Student: The target is the spiralian 60S ribosome subunit biogenesis protein NIP7 homolog: MRDLKKDEFDKVVAKLQKYIKDVDELLNRPDDKYNFYYHRDRVFYCRSTLAKHAASIKKKHLLSFGTCIGRFSKTGNFKLHITALDFLSPYAMFRVWLKASAEQQFLYGQNVLRSGVAKMSDNTPQYAGVVAMNMSDMPLVMVSGLLPSHLCK

The starting design is a 78-residue minibinder: MIRRRKKIRKLLRKVRKIGEKLGAPVVFPPSSNYEKVLARILRRFDPRTAKKIKKLIKKGKILFLFLPDGQVIIIKID

Backbone model:
Amino acid sequence: MRDLKKDEFDKVVAKLQKYIKDVDELLNRPDDKYNFYYHRDRVFYCRSTLAKHAASIKKKHLLSFGTCIGRFSKTGNFKLHITALDFLSPYAMFRVWLKASAEQQFLYGQNVLRSGVAKMSDNTPQYAGVVAMNMSDMPLVMVSGLLPSHLCK
Amino acid sequence: MIRRRKKIRKLLRKVRKIGEKLGAPVVFPPSSNYEKVLARILRRFDPRTAKKIKKLIKKGKILFLFLPDGQVIIIKID
Repeated sequence: MRDLKKDEFDKVVAKLQKYIKDVDELLNRPDDKYNFYYHRDRVFYCRSTLAKHAASIKKKHLLSFGTCIGRFSKTGNFKLHITALDFLSPYAMFRVWLKASAEQQFLYGQNVLRSGVAKMSDNTPQYAGVVAMNMSDMPLVMVSGLLPSHLCK
Repeated sequence: MIRRRKKIRKLLRKVRKIGEKLGAPVVFPPSSNYEKVLARILRRFDPRTAKKIKKLIKKGKILFLFLPDGQVIIIKID
């Protein structure tokens, strides 16, 4: 395991900033200092104290530590994975809340209609990264890029 | 064979020391709550990684350090 190189860090930050305003909120949490780590083409988000102990384990034995937030493709692009959802959602700039019926449709892979939206963050830009929530405030998915017109204001 | 067992014992001693220092129980699947533990852990991984972890669990070649804050260290034994 190692720290991210500058170009790798910039790519990770660029993806995260679709959803959150300030990556420093993730790195300087109240409970500990957190960081991003590179290991076997994957990026891990981990408190520094845990990462210190994980670093003492040989590469061939260490599969994972902290939370895997994504991986670099063969072309060097960073792909953010759904596994980042739990730590992103508290800091998300924009959210949409789904009704229970729409949550069921989503879980079965169906498109979510505007009628299935209970509420949405004010002034959500059309191309913003959005975290979808259920009515119990459980994060369900991250959506970025072009939102379907039925979810846009 | 004996050399590999000695290396595995050294690894397990190290992992246990880390677990004690972090207050993190070391989990050796399968356990009495295998499915419950598996479900919690696999939700934190992409599908390809989750599939690899399932294979290692079936082979008995994996350890978990399960931390109180929900973070995990996953260790391949072989």

Where do they meet?

Tutor: The binder's second strand pairs backbone to backbone with target H61, L63, S64 and G66. Its first helix lies against target H53, I57 and H61, while binder D46 and D69 form salt bridges with target R42 and R47, respectively. All structures and binding outcomes here are computed, not measured. Each trial mutates the best binder so far, called the baseline, and is compared with it.

Student: Does L42E+D46S+I77K make the binder less effective?

Tutor: Yes, it is predicted to be less effective. Serine cannot keep the salt bridge from D46 to target R42, whereas L42 and I77 have little contact to lose. That suggests a cause, but the variant has no reliable pose to confirm it.

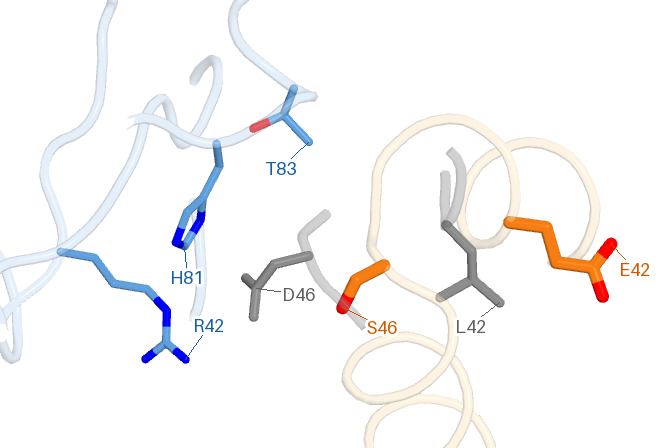
D46S and L42E near target R42, H81 and T83, with old side chains gray, new ones orange and target residues blue. In every panel, a dashed line is a polar contact in that particular model; a bond that most other predictions lack is treated as absent in the text.

Student: What is your best estimate for I73T: stronger, weaker or preserved binding?

Tutor: Much weaker, by this prediction. I73 rests against target L50 and F65, and with threonine the complex cannot be placed confidently. A hydroxyl probably suits this hydrophobic patch poorly.

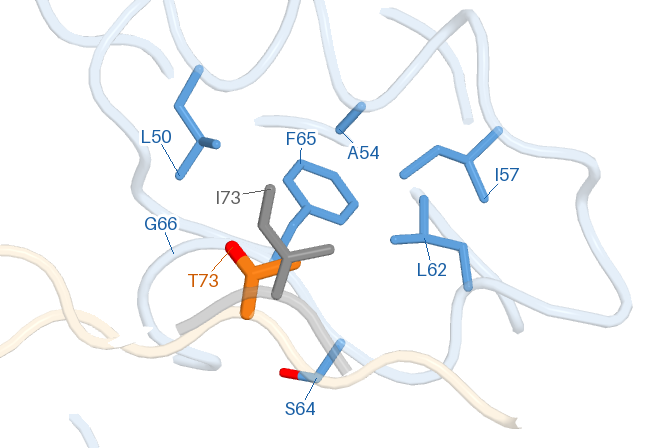
I73T among target L50, A54, I57 and F65.

Student: Assess whether I73V damages binding.

Tutor: It doesn't; predicted binding is about stable. Valine keeps the contact with target L50 but loses F65. Since valine and threonine are similar in size, polarity looks like the trouble with threonine.

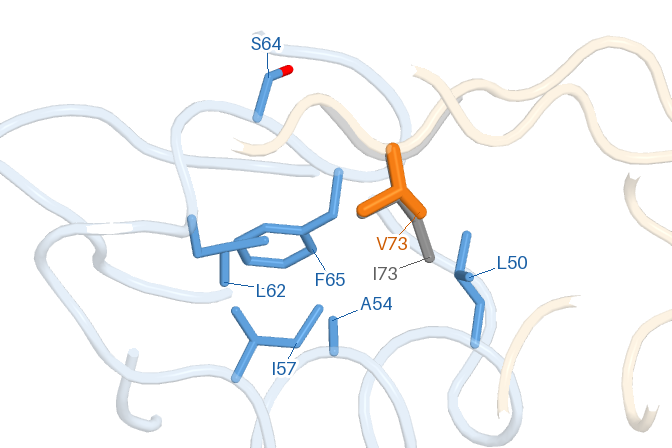
I73V beside target L50, A54 and F65.

Student: Does L56A+Q71A+I74Y render the binder less effective?

Tutor: Yes, far less in the prediction, with no dependable pose. In the baseline, I74 pairs with and packs against target L63 and S64, Q71 meets target G66, and L56 grazes target L63. Tyrosine may crowd the strand while the alanines remove packing, but their effects cannot be separated.

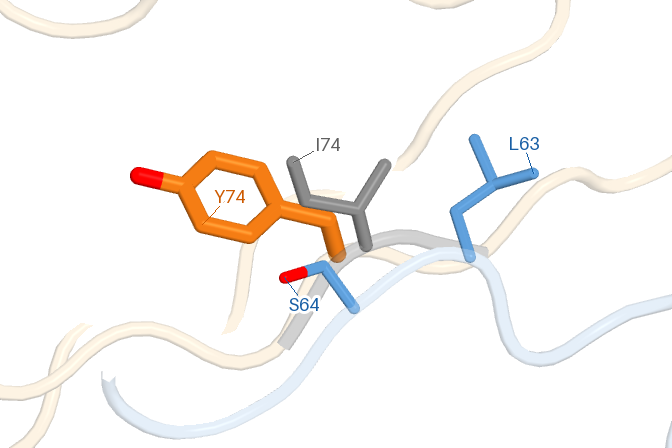
I74Y next to target L63 and S64.

Student: Would you expect L22Q+I74Q+K76R to strengthen, weaken or preserve binding?

Tutor: Weaken it greatly, as modelled. Polar glutamines replace L22, which covers target H53, and I74, which covers target L63. K76 contacts target H61 and L63. Lost hydrophobic packing is plausible, though the new contacts are too uncertain to read.

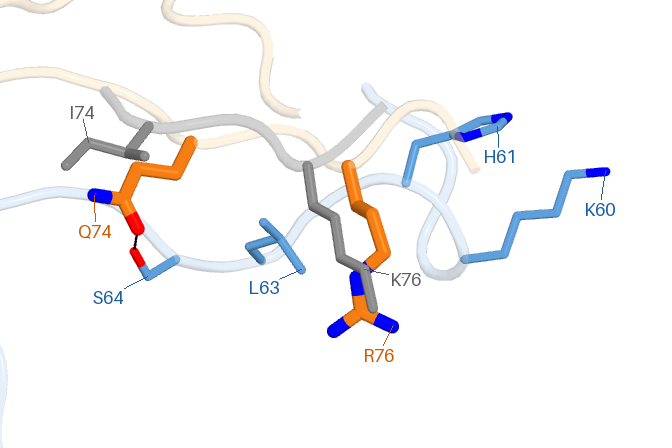
I74Q and K76R along target K60, H61, L63 and S64.

Student: Assess whether D46Y+D69K+I73Y harms binding.

Tutor: It does; computed binding suffers badly, and no trustworthy pose emerges. Both salt-bridging aspartates disappear, lysine brings positive charge toward target R47, and tyrosine may be too large for the space by target L50 and F65. Any of these could contribute.

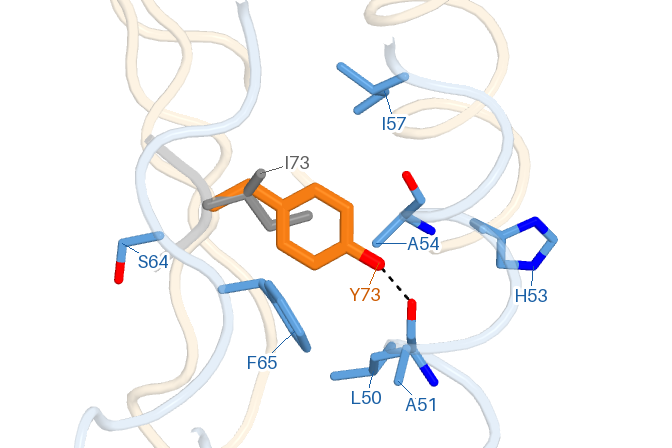
I73Y amid target L50, H53, A54 and F65.

Student: Does R44H make the binder less effective?

Tutor: No, it is predicted to be far more effective, and becomes the baseline. R44, on the second helix, only brushes target T83, whereas histidine packs against it. Binder F45 gains contact with target F44, and binder Q71 hydrogen-bonds to the backbone of target Y45, although the bonds from D46 and T49 to target R42 are lost. The compact, mostly neutral ring may let the binder settle better.

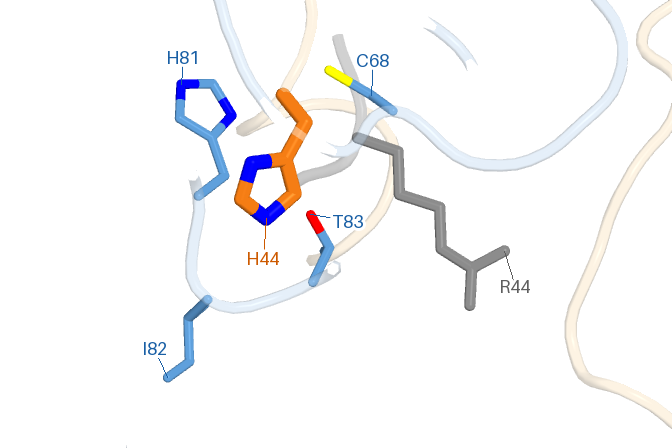
R44H near target C68, H81 and T83, with the old binder laid onto the new pose.

Student: What is your estimate for I18F+Q71N+I74N?

Tutor: Much weaker predicted binding, without a reliable pose. I18 sits against target H53 and I57, where phenylalanine adds bulk. The shorter N71 may miss the backbone of target Y45 and R47, and N74 offers target L63 a polar neighbor.

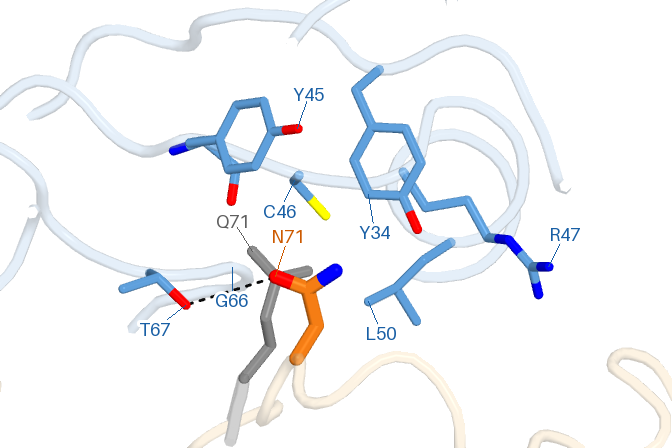
Q71N beside target Y45, R47, L50 and G66.

Student: Assess whether H44T+V72L+I75N damages binding.

Tutor: It does, severely, in the model. T44 trades target T83 for C68 and a backbone hydrogen bond to R42, while L72 keeps its pairing with target G66. N75 retains target I57 but loses H61, and binder L11, K14 and I18 also lose contacts. Perhaps I75 helps support the first helix against the target.

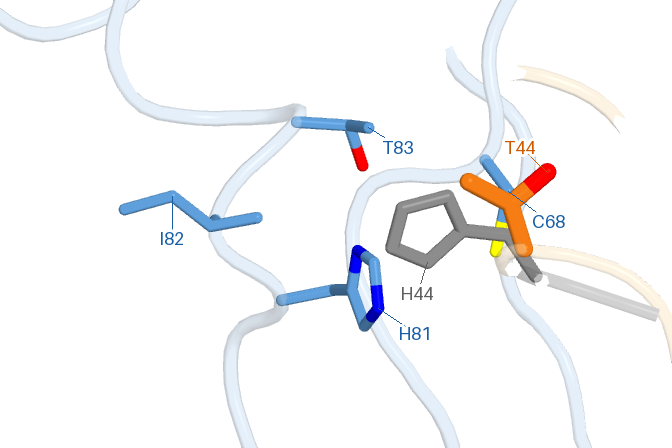
H44T near target C68, H81 and T83.

Student: Is the binder less effective with L22G+L67F+Q71K?

Tutor: Yes, it is expected to be far less effective, and its placement is uncertain. Glycine removes the side chain touching target H53 and may loosen the helix. L67 and Q71 both meet target L50, where extra bulk or a charge may fit poorly.

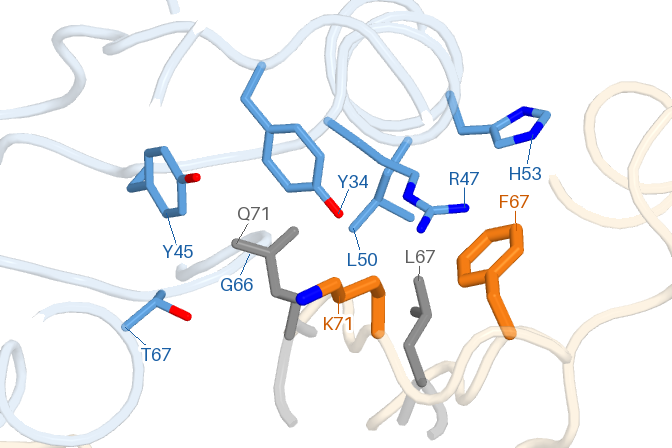
Q71K and L67F around target Y45, R47 and L50.

Student: Would H44A+F45Q+Q71M strengthen, weaken or preserve binding?

Tutor: Strengthen it, by this prediction, and all three enter the baseline. M71 gives up glutamine's hydrogen bonds but keeps target L50 and G66, adding packing against Y34, Y45, C46, T67 and F87. A flexible, nonpolar chain seems suited to that pocket. A44 shifts from target T83 to C68, Q45 swaps packing for a hydrogen bond to target S64, and both make backbone hydrogen bonds to target R42, so methionine cannot take sole credit.

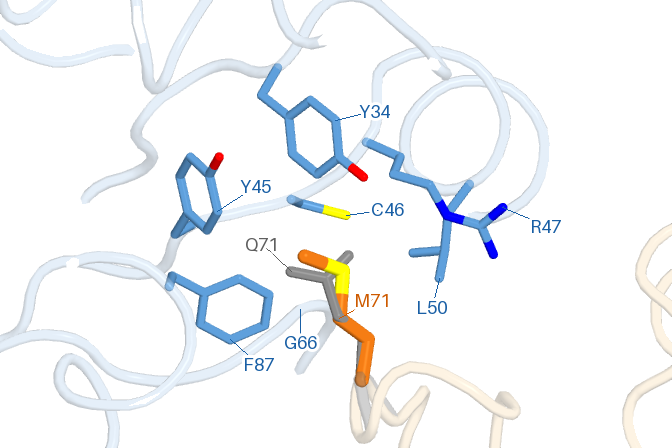
Q71M among target Y34, Y45, C46, L50 and F87.

Student: Assess whether D46Y+R48Q+K52W hurts binding.

Tutor: It does; predicted binding suffers greatly. D46 now forms a salt bridge with target R40, which tyrosine exchanges for contacts with target F44 and S64. Q48 removes a like charge near target R40, and W52 packs against target R40 and L63. Those apparent gains may not repay the lost bridge.

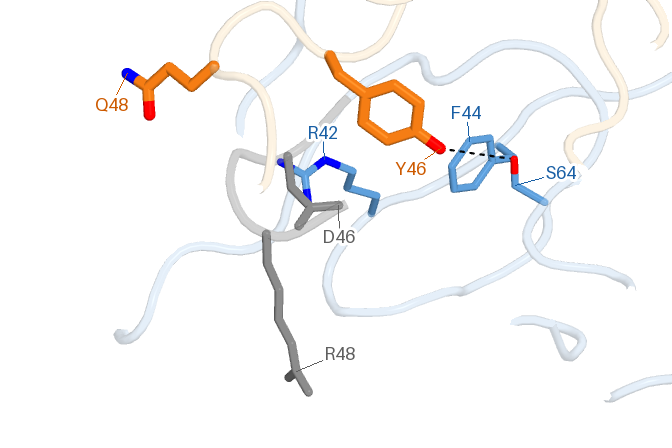
D46Y and R48Q near target R42, F44 and S64, with the old binder laid onto the new pose.

Student: Does L67D render the binder less effective?

Tutor: No; it is about equally effective as modelled, so the baseline keeps leucine. Aspartate still touches target L50 and adds a salt bridge to target R47, while packing around binder M71 and I73 rearranges. The cost of taking a charge out of water may offset the bridge.

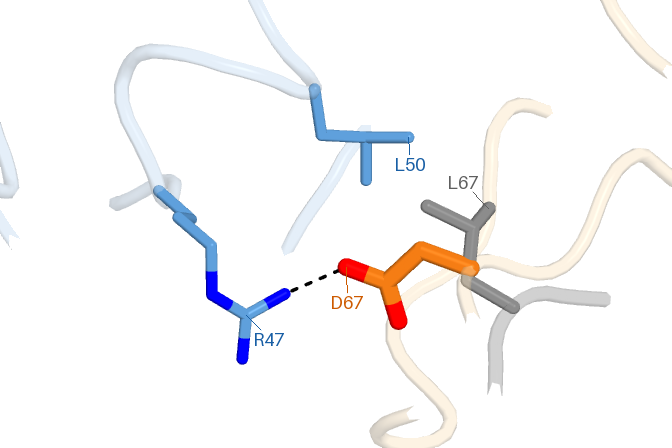
L67D beside target R47 and L50, with the old binder laid onto the new pose.

Student: Could you estimate the effect of L11G+D46A+D78E?

Tutor: It weakens computed binding sharply. Glycine loses the contact of L11 with target H61, and A46 still touches target R40 and R42 but has no salt bridge. A new hydrogen bond from E78 to target H61 apparently does not compensate.

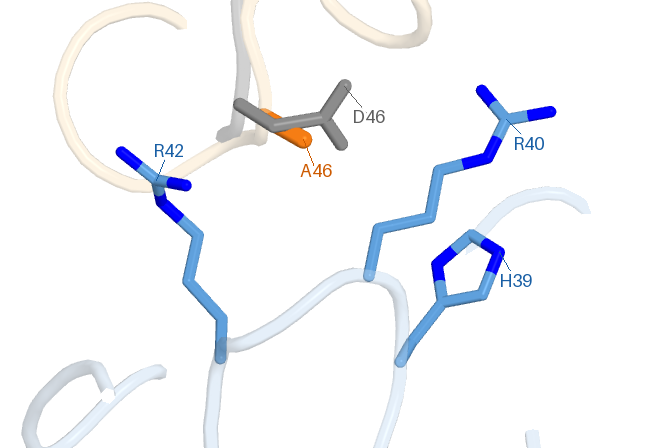
D46A next to target H39, R40 and R42.

Student: Assess whether Q45E+I62L+I73S damages binding.

Tutor: It does, heavily, in the prediction. E45 trades its hydrogen bonds for a salt bridge with target R42, and L62 stays peripheral. S73 hydrogen-bonds to the backbone of target S64 but leaves target L50, as do binder L67 and M71, and V72 unpairs from target G66. This echoes I73T, though serine is not tested alone.

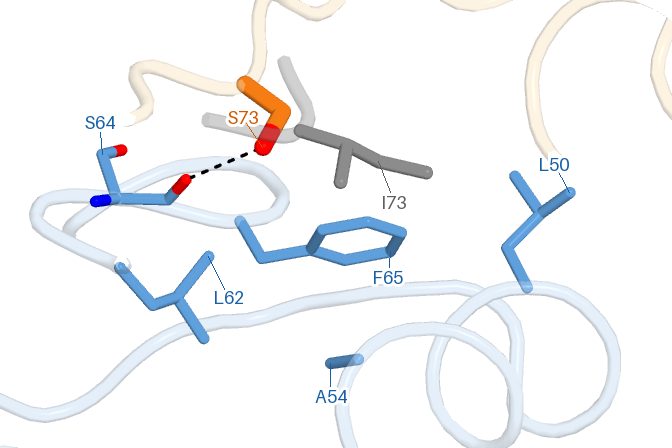
I73S among target L50, S64 and F65.

Student: Does L22R+Q45F+L56V make the binder less effective?

Tutor: Yes, far less by prediction, with no convincing pose. Arginine puts a charge where L22 meets target H53, phenylalanine cannot keep the side-chain hydrogen bond to target S64, and L56 only skims target L63. Earlier baselines accommodate F45, so it is not an obvious culprit.

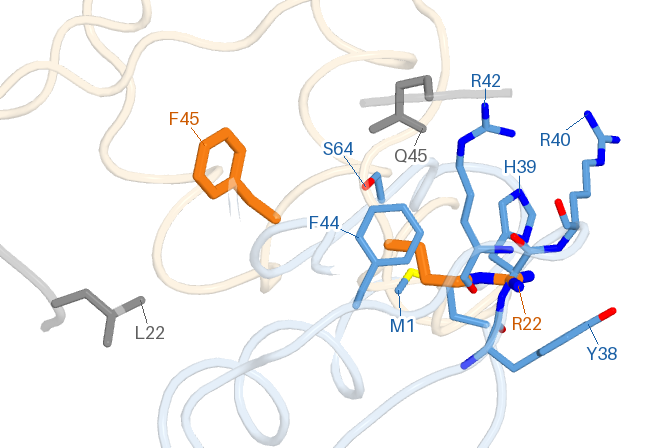
Q45F and L22R with target R40, R42, F44 and S64, the variant laid onto the earlier design's pose.

Student: Does V72N strengthen, weaken or preserve binding, by your estimate?

Tutor: It strengthens predicted binding and joins the baseline. Asparagine keeps valine's backbone pairing with target G66 and adds a side-chain hydrogen bond to that residue's backbone, plausibly securing the strand. Binder Q45 also gains packing against target F44.

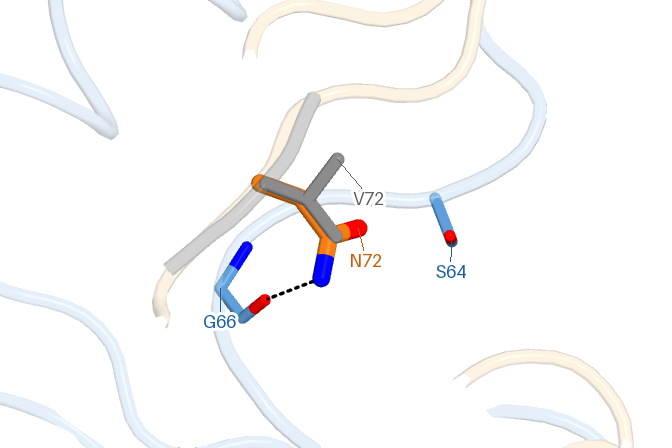
V72N alongside target S64 and G66.

Student: Assess whether L22H+A44L+I74Y harms binding.

Tutor: It does; modelled binding falls steeply. H22 hydrogen-bonds to target H53 and Y74 keeps the strand pairing, but L44 loses the backbone bond to target R42 and hardly reaches C68. Binder M71 also loses target L50 and T67. Added bulk may shift the binder, though the contacts single out no mutation.

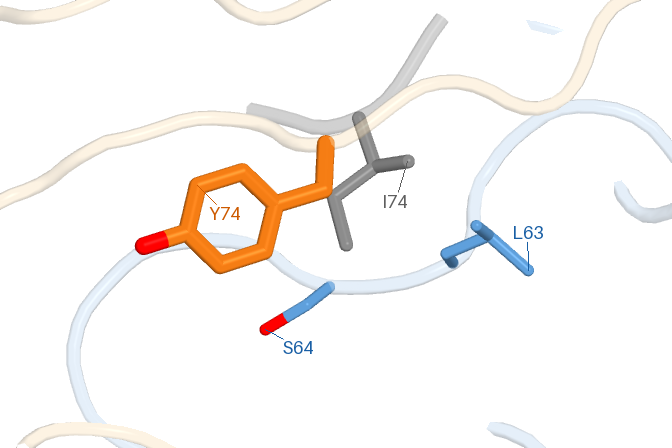
I74Y against target L63 and S64.

Student: Does A44H+L67T+K76R render the binder less effective?

Tutor: No, it is predicted to be more effective, and all three are kept. H44 gives up the bond to target R42 but packs against C68, H81 and T83, hydrogen-bonding to H81. T67 still meets target L50, and R76 adds target K60 to lysine's contacts. Elsewhere, binder L22, R40 and T49 gain target L50, T83 and H39, respectively. The improvement belongs to the combination.

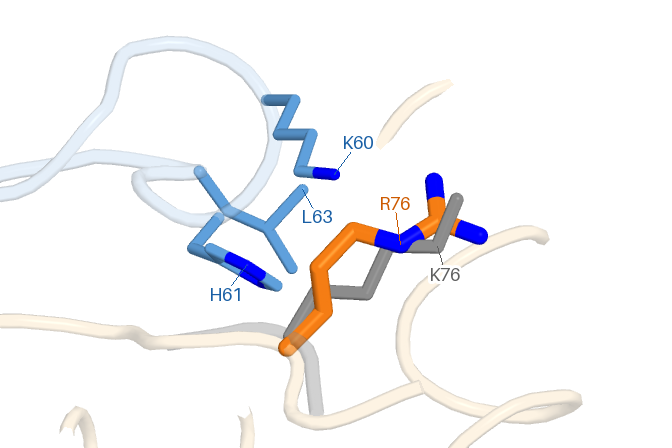
K76R beside target K60, H61 and L63.

Student: Which design comes out best overall?

Tutor: The one carrying R44H+F45Q+L67T+Q71M+V72N+K76R, with a confidently modelled interface and far better predicted binding than the start: MIRRRKKIRKLLRKVRKIGEKLGAPVVFPPSSNYEKVLARILRHQDPRTAKKIKKLIKKGKILFLFTPDGMNIIIRID

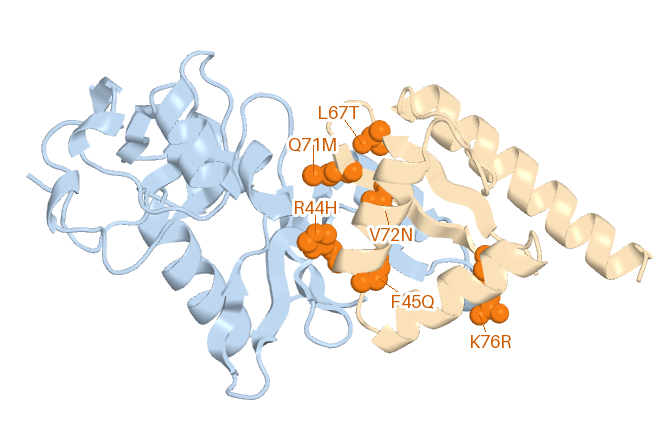
The final complex, with the target pale blue, the binder pale orange and side chains that differ from the start as orange spheres.

Student: What does this target want from a binder?

Tutor: The predictions favor a strand paired along target H61 to G66, with nonpolar side chains at binder positions 73 to 75. The clearest evidence is at 73, where isoleucine or valine suits the patch at target L50 and threonine does not. Asparagine at 72 adds a hydrogen bond, and methionine at 71, favored within a combination, reaches target Y34 and F87.

Away from the strand, they favor histidine over arginine at binder position 44, near target H81 and T83, although alanine also appears in an improved design. The best design has Q45 bonding to target S64, keeps acidic D46 and D69 facing target arginines, and lays L11, I18 and L22 along target H61, I57 and H53. Position 67 is more forgiving.

They argue against polarity at 73 and, less certainly because those mutations come in groups, against removing D46, replacing the first helix's leucines with glycine or polar residues, making 74 or 75 polar, or putting tyrosine at 73 or 74.